Minibinder swaps against a glycosyl hydrolase family 98 putative carbohydrate-binding module

An aspartate, followed along its loop by a phenylalanine and a proline, marks this site on an Anaerocolumna protein containing a putative carbohydrate-binding module of glycosyl hydrolase family 98. All structures and binding effects here are computed, and none is measured.

Target sequence: MERTQLLFRTAPGSQALSGGTTTTLTSDFPNGIAVFHYPIIRILFGNRTSSGSSVTFNLIMLQGPELIGRLDSVTLSPGESFTRTYEVPGLALIIDASNNGTSDSYVDAFLYGFGPNKDWNC

Starting binder, 80 residues: DKFMKNLEKMAKIQEALSKFETMSPKEFRKFLKKNPKKRRKFRKYVKENLKWLEKKGKTKSANYKLLKRLLKFIDAVAND

A model of the two together, with the target as the first chain:
């Protein structure tokens, strides 16, 4: 089996975001999510149909103690979801989400790591 | 380098959580018994993260509760 690891998810149920706020979804882990073991990662972001506002997700990369910058920025309307796979040149990732309106929104985020296939590298 | 050491600690916590959530309890118990050095590192770093969350007042979060359950599981294996 290829090594697929769930590295991070928002808590079961959805993460509530008050209008106009930005929340660091990975904040329970003070140095972000370690990804240096995985050449490839995949994200799944969702803004639930019950949300009242669009949400912008930022995927932020660290290569050392200083932030390198946003690897991606994705804006989702209520009911939309997004997935993308990245080749990761950094050490850790931080995910934040900004509620762009005045109504509460409810979001989900997942981060998976994929190790190299031994057959691929051998 | 302190940054890399902290990331390696986080990687251990992530590994422990992943195994706790994806392996059966029987399989994870067997893994921990066969790998006492990893068991001790998992325990140490999970406990450190719990203390950090307590310092930040984040004791009601689902991640805090999950880490507490994980710590209890690891301790039960150590007492076998």
């Amino acid at each position: 089996m290829e090594r697929t690891q769930l590295l991070f998810r928002t808590a079961p149920g959805s993460q509530a975001l008050s209008g106009g706020t930005t929340t660091t979804l990975t904040s329970d882990f003070p140095n972000g999510i370690a990804v240096f073991h995985y050449p490839i990662i995949r994200i799944l972001f969702g803004n639930r149909t019950s949300s009242g506002s669009s949400v912008t997700f930022n995927l932020i990369m660290l290569q050392g103690p200083e932030l390198i910058g946003r690897l991606d920025s994705v804006t989702l309307s209520p009911g939309e979801s997004f997935t993308r796979t990245y080749e990761v040149p950094g050490l850790a990732l931080i995910i934040d989400a900004s509620n762009n309106g005045t109504s509460d929104s409810y979001v989900d985020a997942f981060l998976y790591g994929f190790g190299p296939n031994k057959d691929w590298n051998c | 380098d302190k940054f890399m050491k902290n990331l390696e600690k986080m990687a251990k916590i992530q590994e422990a959580l992943s195994k706790f959530e994806t392996m059966s309890p029987k399989e994870f118990r067997k893994f921990l018994k066969k790998n006492p050095k990893k068991r001790r590192k998992f325990r140490k770093y999970v406990k450190e993260n719990l203390k950090w969350l307590e310092k930040k007042g984040k004791t009601k979060s689902a991640n805090y509760k999950l880490l507490k359950r994980l710590l209890k599981f690891i301790d039960a294996v150590a007492n076998d």

Binder K58 and N63 hold that aspartate, target D28, while helix 1 lies across target F29, A34, F36 and L91. Each candidate modifies the incumbent, the best design so far, and is compared with it.

The first candidate combines N6E, L7Y, E8D and Q14E in helix 1 and ranks far lower, with no reliable pose. Binder N6 grazed target N31, L7 nestled against target A34, F36, L91 and A92, E8 touched target F36, and Q14 hydrogen-bonded to the target A34 backbone. Crowding or added charge could be responsible.

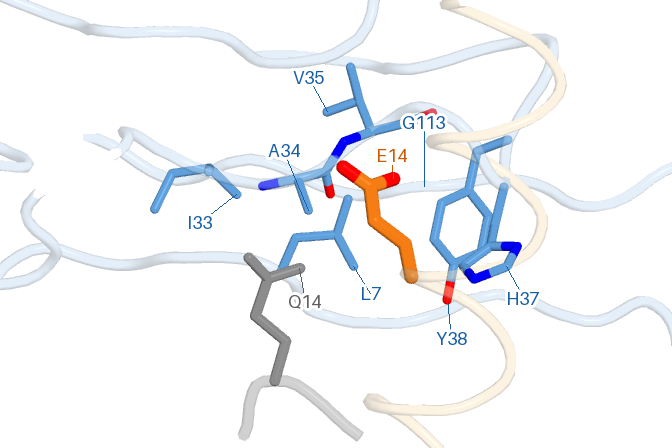
Q14E overlaid on the earlier pose near target I33, A34 and V35, with the old side chain gray, the new orange and the target blue. The close-ups each come from a single predicted structure, whose polar contacts are dashed; a bond that most other predictions lack is treated as absent in the text.

E8I alone leaves predicted affinity about the same. The isoleucine trades target F36 for C122, apparently an even exchange, and the starting design stays.

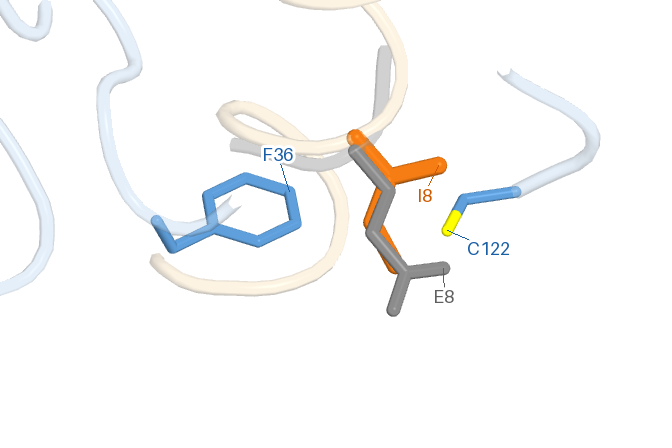
E8I with target F36 and C122.

Q14R is predicted to destabilize the complex, and no dependable pose emerges. Glutamine lay against target I33 and A34 and bonded to the backbone there, a fit that longer, charged arginine probably cannot reproduce.

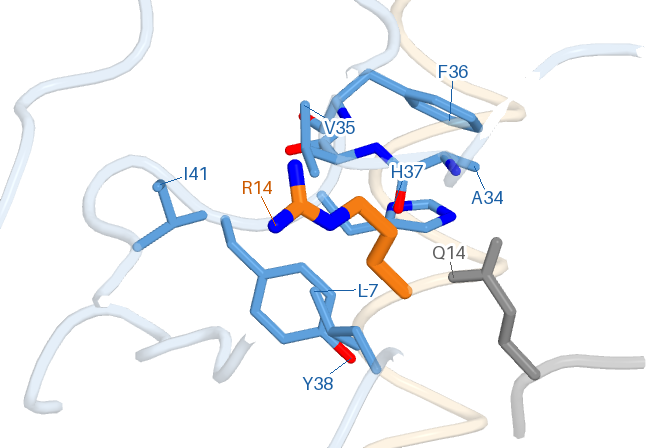
Q14R overlaid on the earlier pose near target A34, F36 and H37.

K12W, also in helix 1, ranks higher and becomes the incumbent. Lysine had no lasting contact, whereas tryptophan rests on target W120 and N121. Binder A11 also reaches target W120, and binder E15 hydrogen-bonds to target N121. The broad ring seems to extend the interface onto the target's tail.

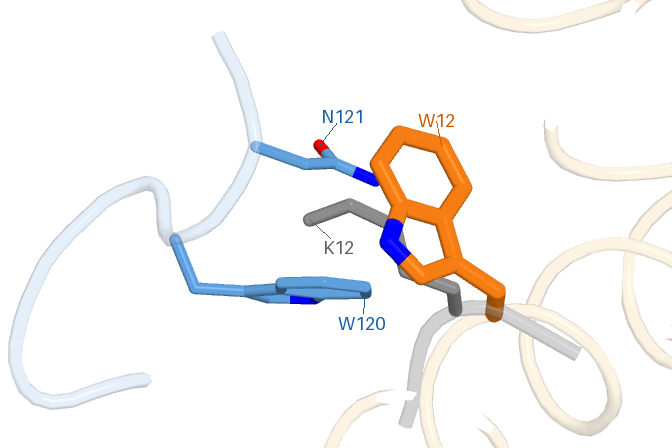
K12W with target W120 and N121.

With E8I, W52Y and L66R, predicted affinity is lower. Binder I8 only brushes target W120, and R66 in helix 4, where leucine had no steady partner, grazes target R9. In helix 3, Y52 keeps the tryptophan's contact with target P30 but loses D28, a possible cause.

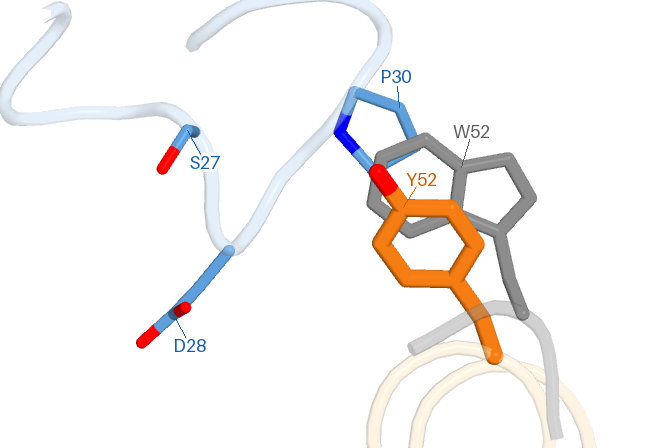
W52Y with target S27, D28 and P30.

S61M makes binding far less likely, by the model, and leaves no credible pose. This loop serine hydrogen-bonded to target D28. Methionine lacks the hydroxyl and probably crowds the aspartate's other partners.

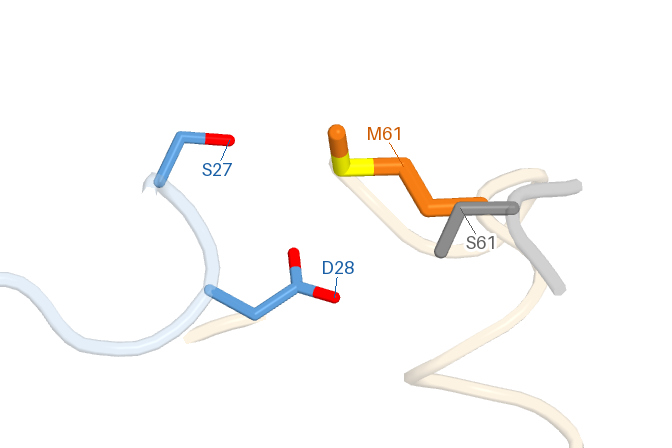
S61M with target S27 and D28.

W52Y by itself ranks lower. Tyrosine again touches target P30 without D28. Binder N49 and S61 lose hydrogen bonds to target D28, and K58 loses its bond to the target S27 backbone, suggesting that the larger ring supports this polar network.

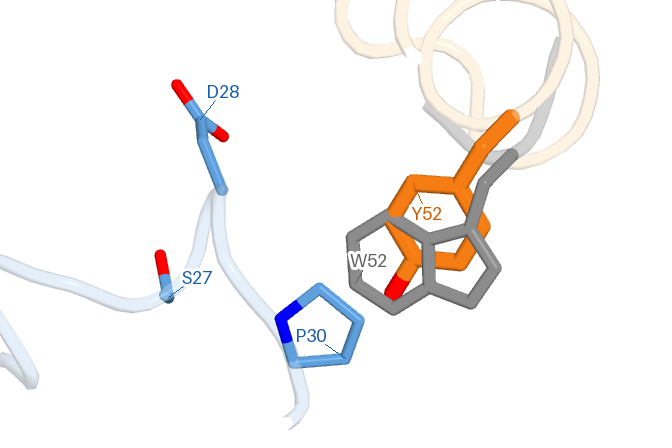
W52Y alone, with target S27, D28 and P30.

Together, M10I, Q14M and K58S are predicted to destabilize the complex severely, and no clear placement is found. In helix 1, M10 covered target F29 and Q14 bonded to target A34, while loop residue K58 formed a salt bridge with target D28. Methionine and serine cannot replace those polar links, though the blame cannot be divided.

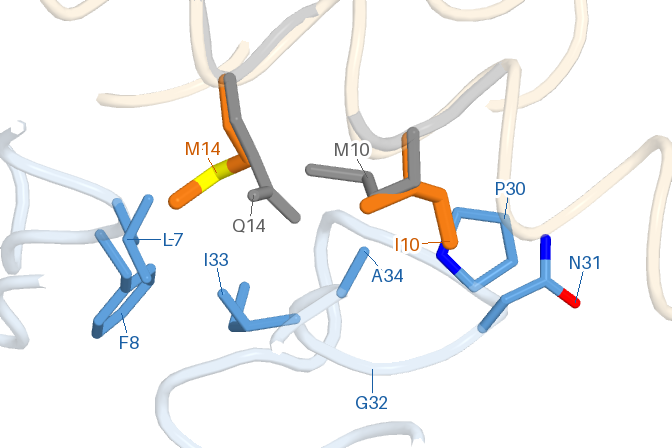
M10I and Q14M overlaid on the earlier pose near target P30, I33 and A34.

For W12M, predicted affinity falls. Methionine still touches target W120 but not N121, and binder K38 loses its hydrogen bond to target N121. A flexible hydrophobic chain appears to cover less of this patch than a flat ring.

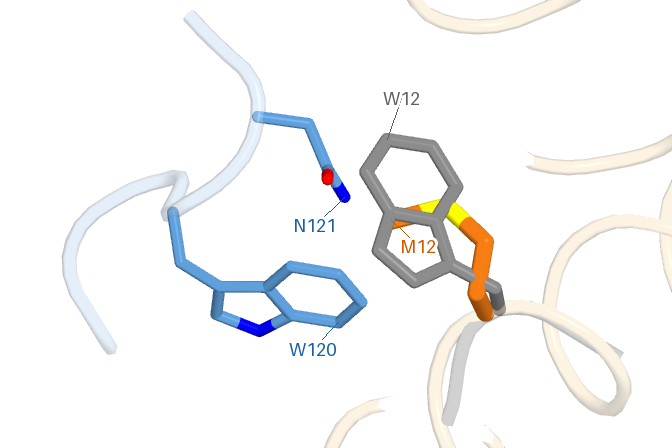
W12M with target W120 and N121.

A11K, S18I and K58S rank far lower, without a trustworthy pose. In helix 1, small A11 sat against target W120 and S18 hydrogen-bonded to the target L6 backbone. Larger replacements may not fit, and the salt bridge to target D28 is again removed.

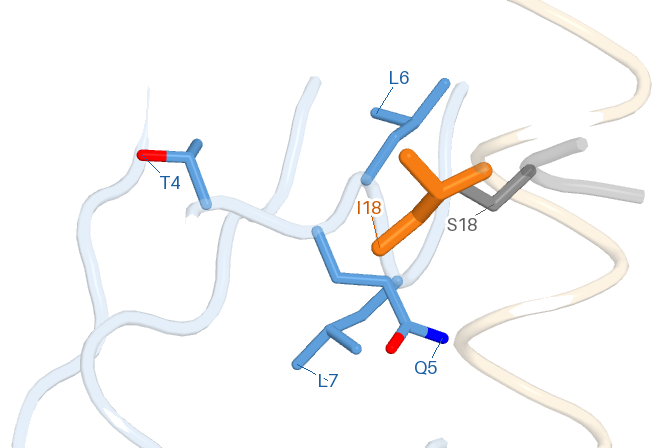
S18I overlaid on the earlier pose near target Q5, L6 and L7.

The candidate with Q14W, S18H, E21A and N63L is much less likely to bind, by the model, and its pose is unresolved. Rings replace the helix 1 partners of the target A34 and L6 backbones, and alanine replaces a glutamate touching target R9. In helix 4, leucine cannot supply asparagine's hydrogen bond to target D28. Any of these could matter.

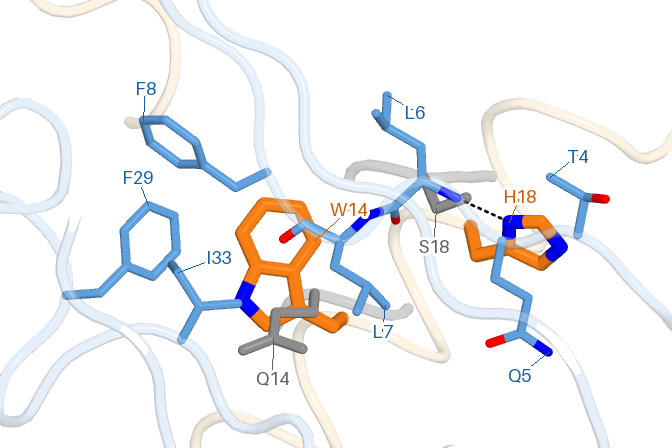
Q14W and S18H with target Q5, L6, F29 and I33.

M4F, L17F, K38R and L53F bring a large drop in predicted affinity and no convincing pose. In helix 1, M4 touched target F36 and L91, and L17 touched target F29. In helix 3, K38 bonded to target N121 and L53 lay against target D28. Every replacement is bulkier, so overpacking is plausible.

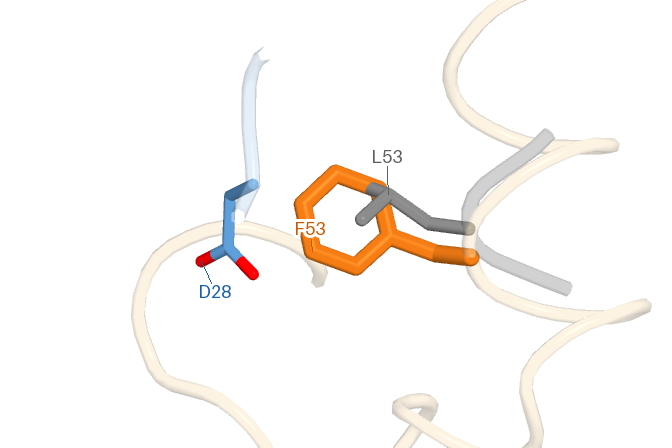
L53F overlaid on the earlier pose beside target D28.

K2E, E8I, N49L and W52Y are predicted to stabilize the complex, and all enter the incumbent. Position 2 in helix 1 stays out of contact, while I8 settles on target W120. In helix 3, L49 exchanges asparagine's bond to the target D28 backbone for packing on target F29 and P30, and Y52 touches P30. Binder E21 gains a salt bridge with target R9. Leucine's nonpolar contact may offset the tyrosine, which ranked lower alone, but no candidate isolates it.

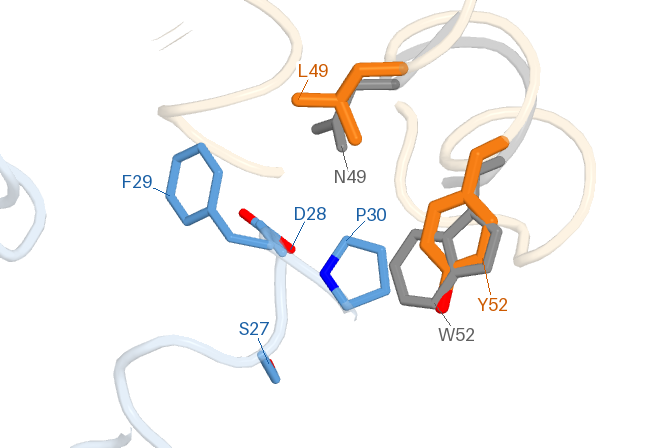
N49L and W52Y with target D28, F29 and P30.

I8Y, E15K, K19R and E21K, all in helix 1, rank far lower. The pose shifts, with Y8 on target F36 instead of W120 and R19, like the lysine it replaces, without a steady partner. Binder K15 loses glutamate's hydrogen bonds to target W120 and N121, and K21 loses the salt bridge to target R9. The charge reversals are likely suspects.

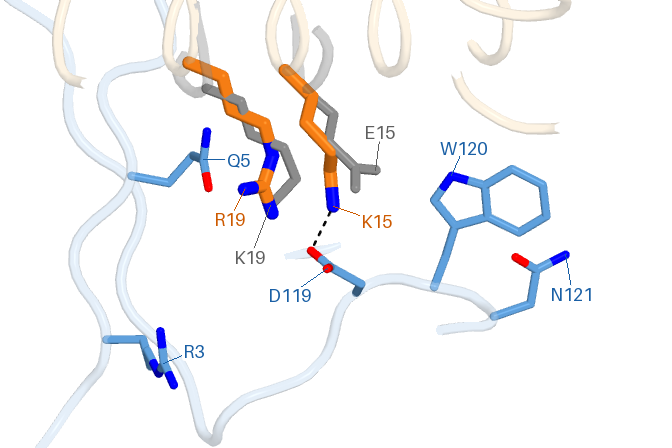
E15K and K19R with target R3, Q5, W120 and N121.

With D1S, A62D and L66R, predicted affinity is higher, and this becomes the incumbent. The binder's first residue remains out of contact. In helix 4, D62 keeps alanine's contact with target A11 and adds a salt bridge to target R9, while R66 lies against R9 despite their like charges. The bridge may outweigh that repulsion and lost packing on target I33 and F29, though the swaps are not separated.

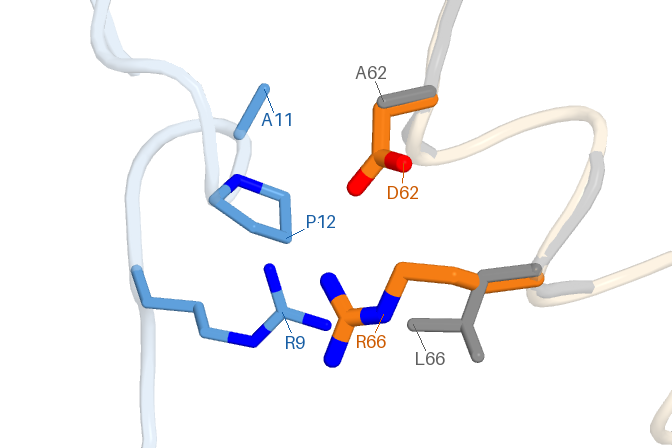
A62D and L66R with target R9, A11 and P12.

F20H in helix 1 ranks about level, so the incumbent stays. Neither ring makes steady contact with the target, which probably explains the indifference.

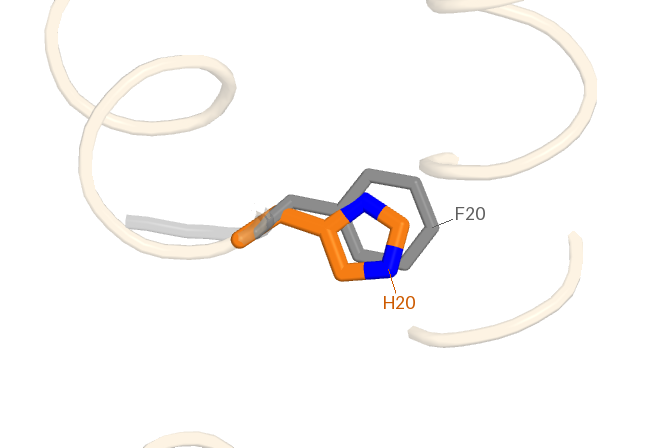
F20H, with no target residue close enough to draw.

The best design carries D1S, K2E, E8I, K12W, N49L, W52Y, A62D and L66R. It ranks far above the start, with a confidently predicted interface.

Final binder: SEFMKNLIKMAWIQEALSKFETMSPKEFRKFLKKNPKKRRKFRKYVKELLKYLEKKGKTKSDNYKRLKRLLKFIDAVAND

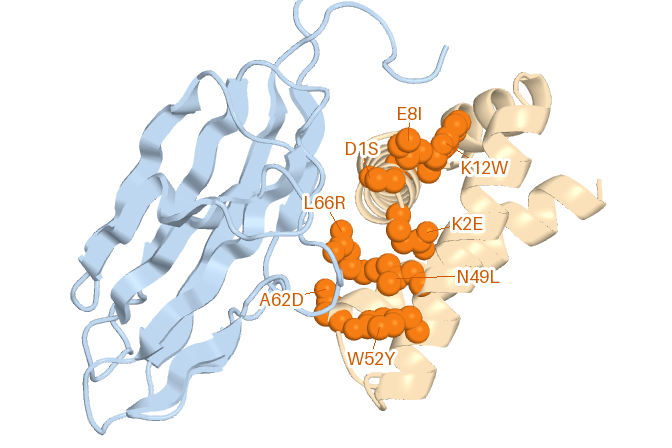
The final complex, target pale blue and binder pale orange, with side chains that differ from the start as orange spheres.

The predictions favor a nonpolar face on helix 1, with binder F3, M4, L7, M10 and a small A11 covering target L91, F36 and F29. They favor tryptophan at binder position 12 against target W120 and N121, with E15 and K38 bonding nearby, and glutamine at 14 for the target A34 backbone. Target D28 is best served by binder K58, S61 and N63. Leucine at binder 49 against target F29 and P30, and acids at 21 and 62 facing target R9, also suit the model, though their support comes from combined swaps.

The predictions disfavor arginine at binder 14, methionine at 12 or 61, and tyrosine at 52 on its own. Less certainly, they argue against reversing the charges at 15 and 21, shortening K58, or enlarging several closely packed side chains at once.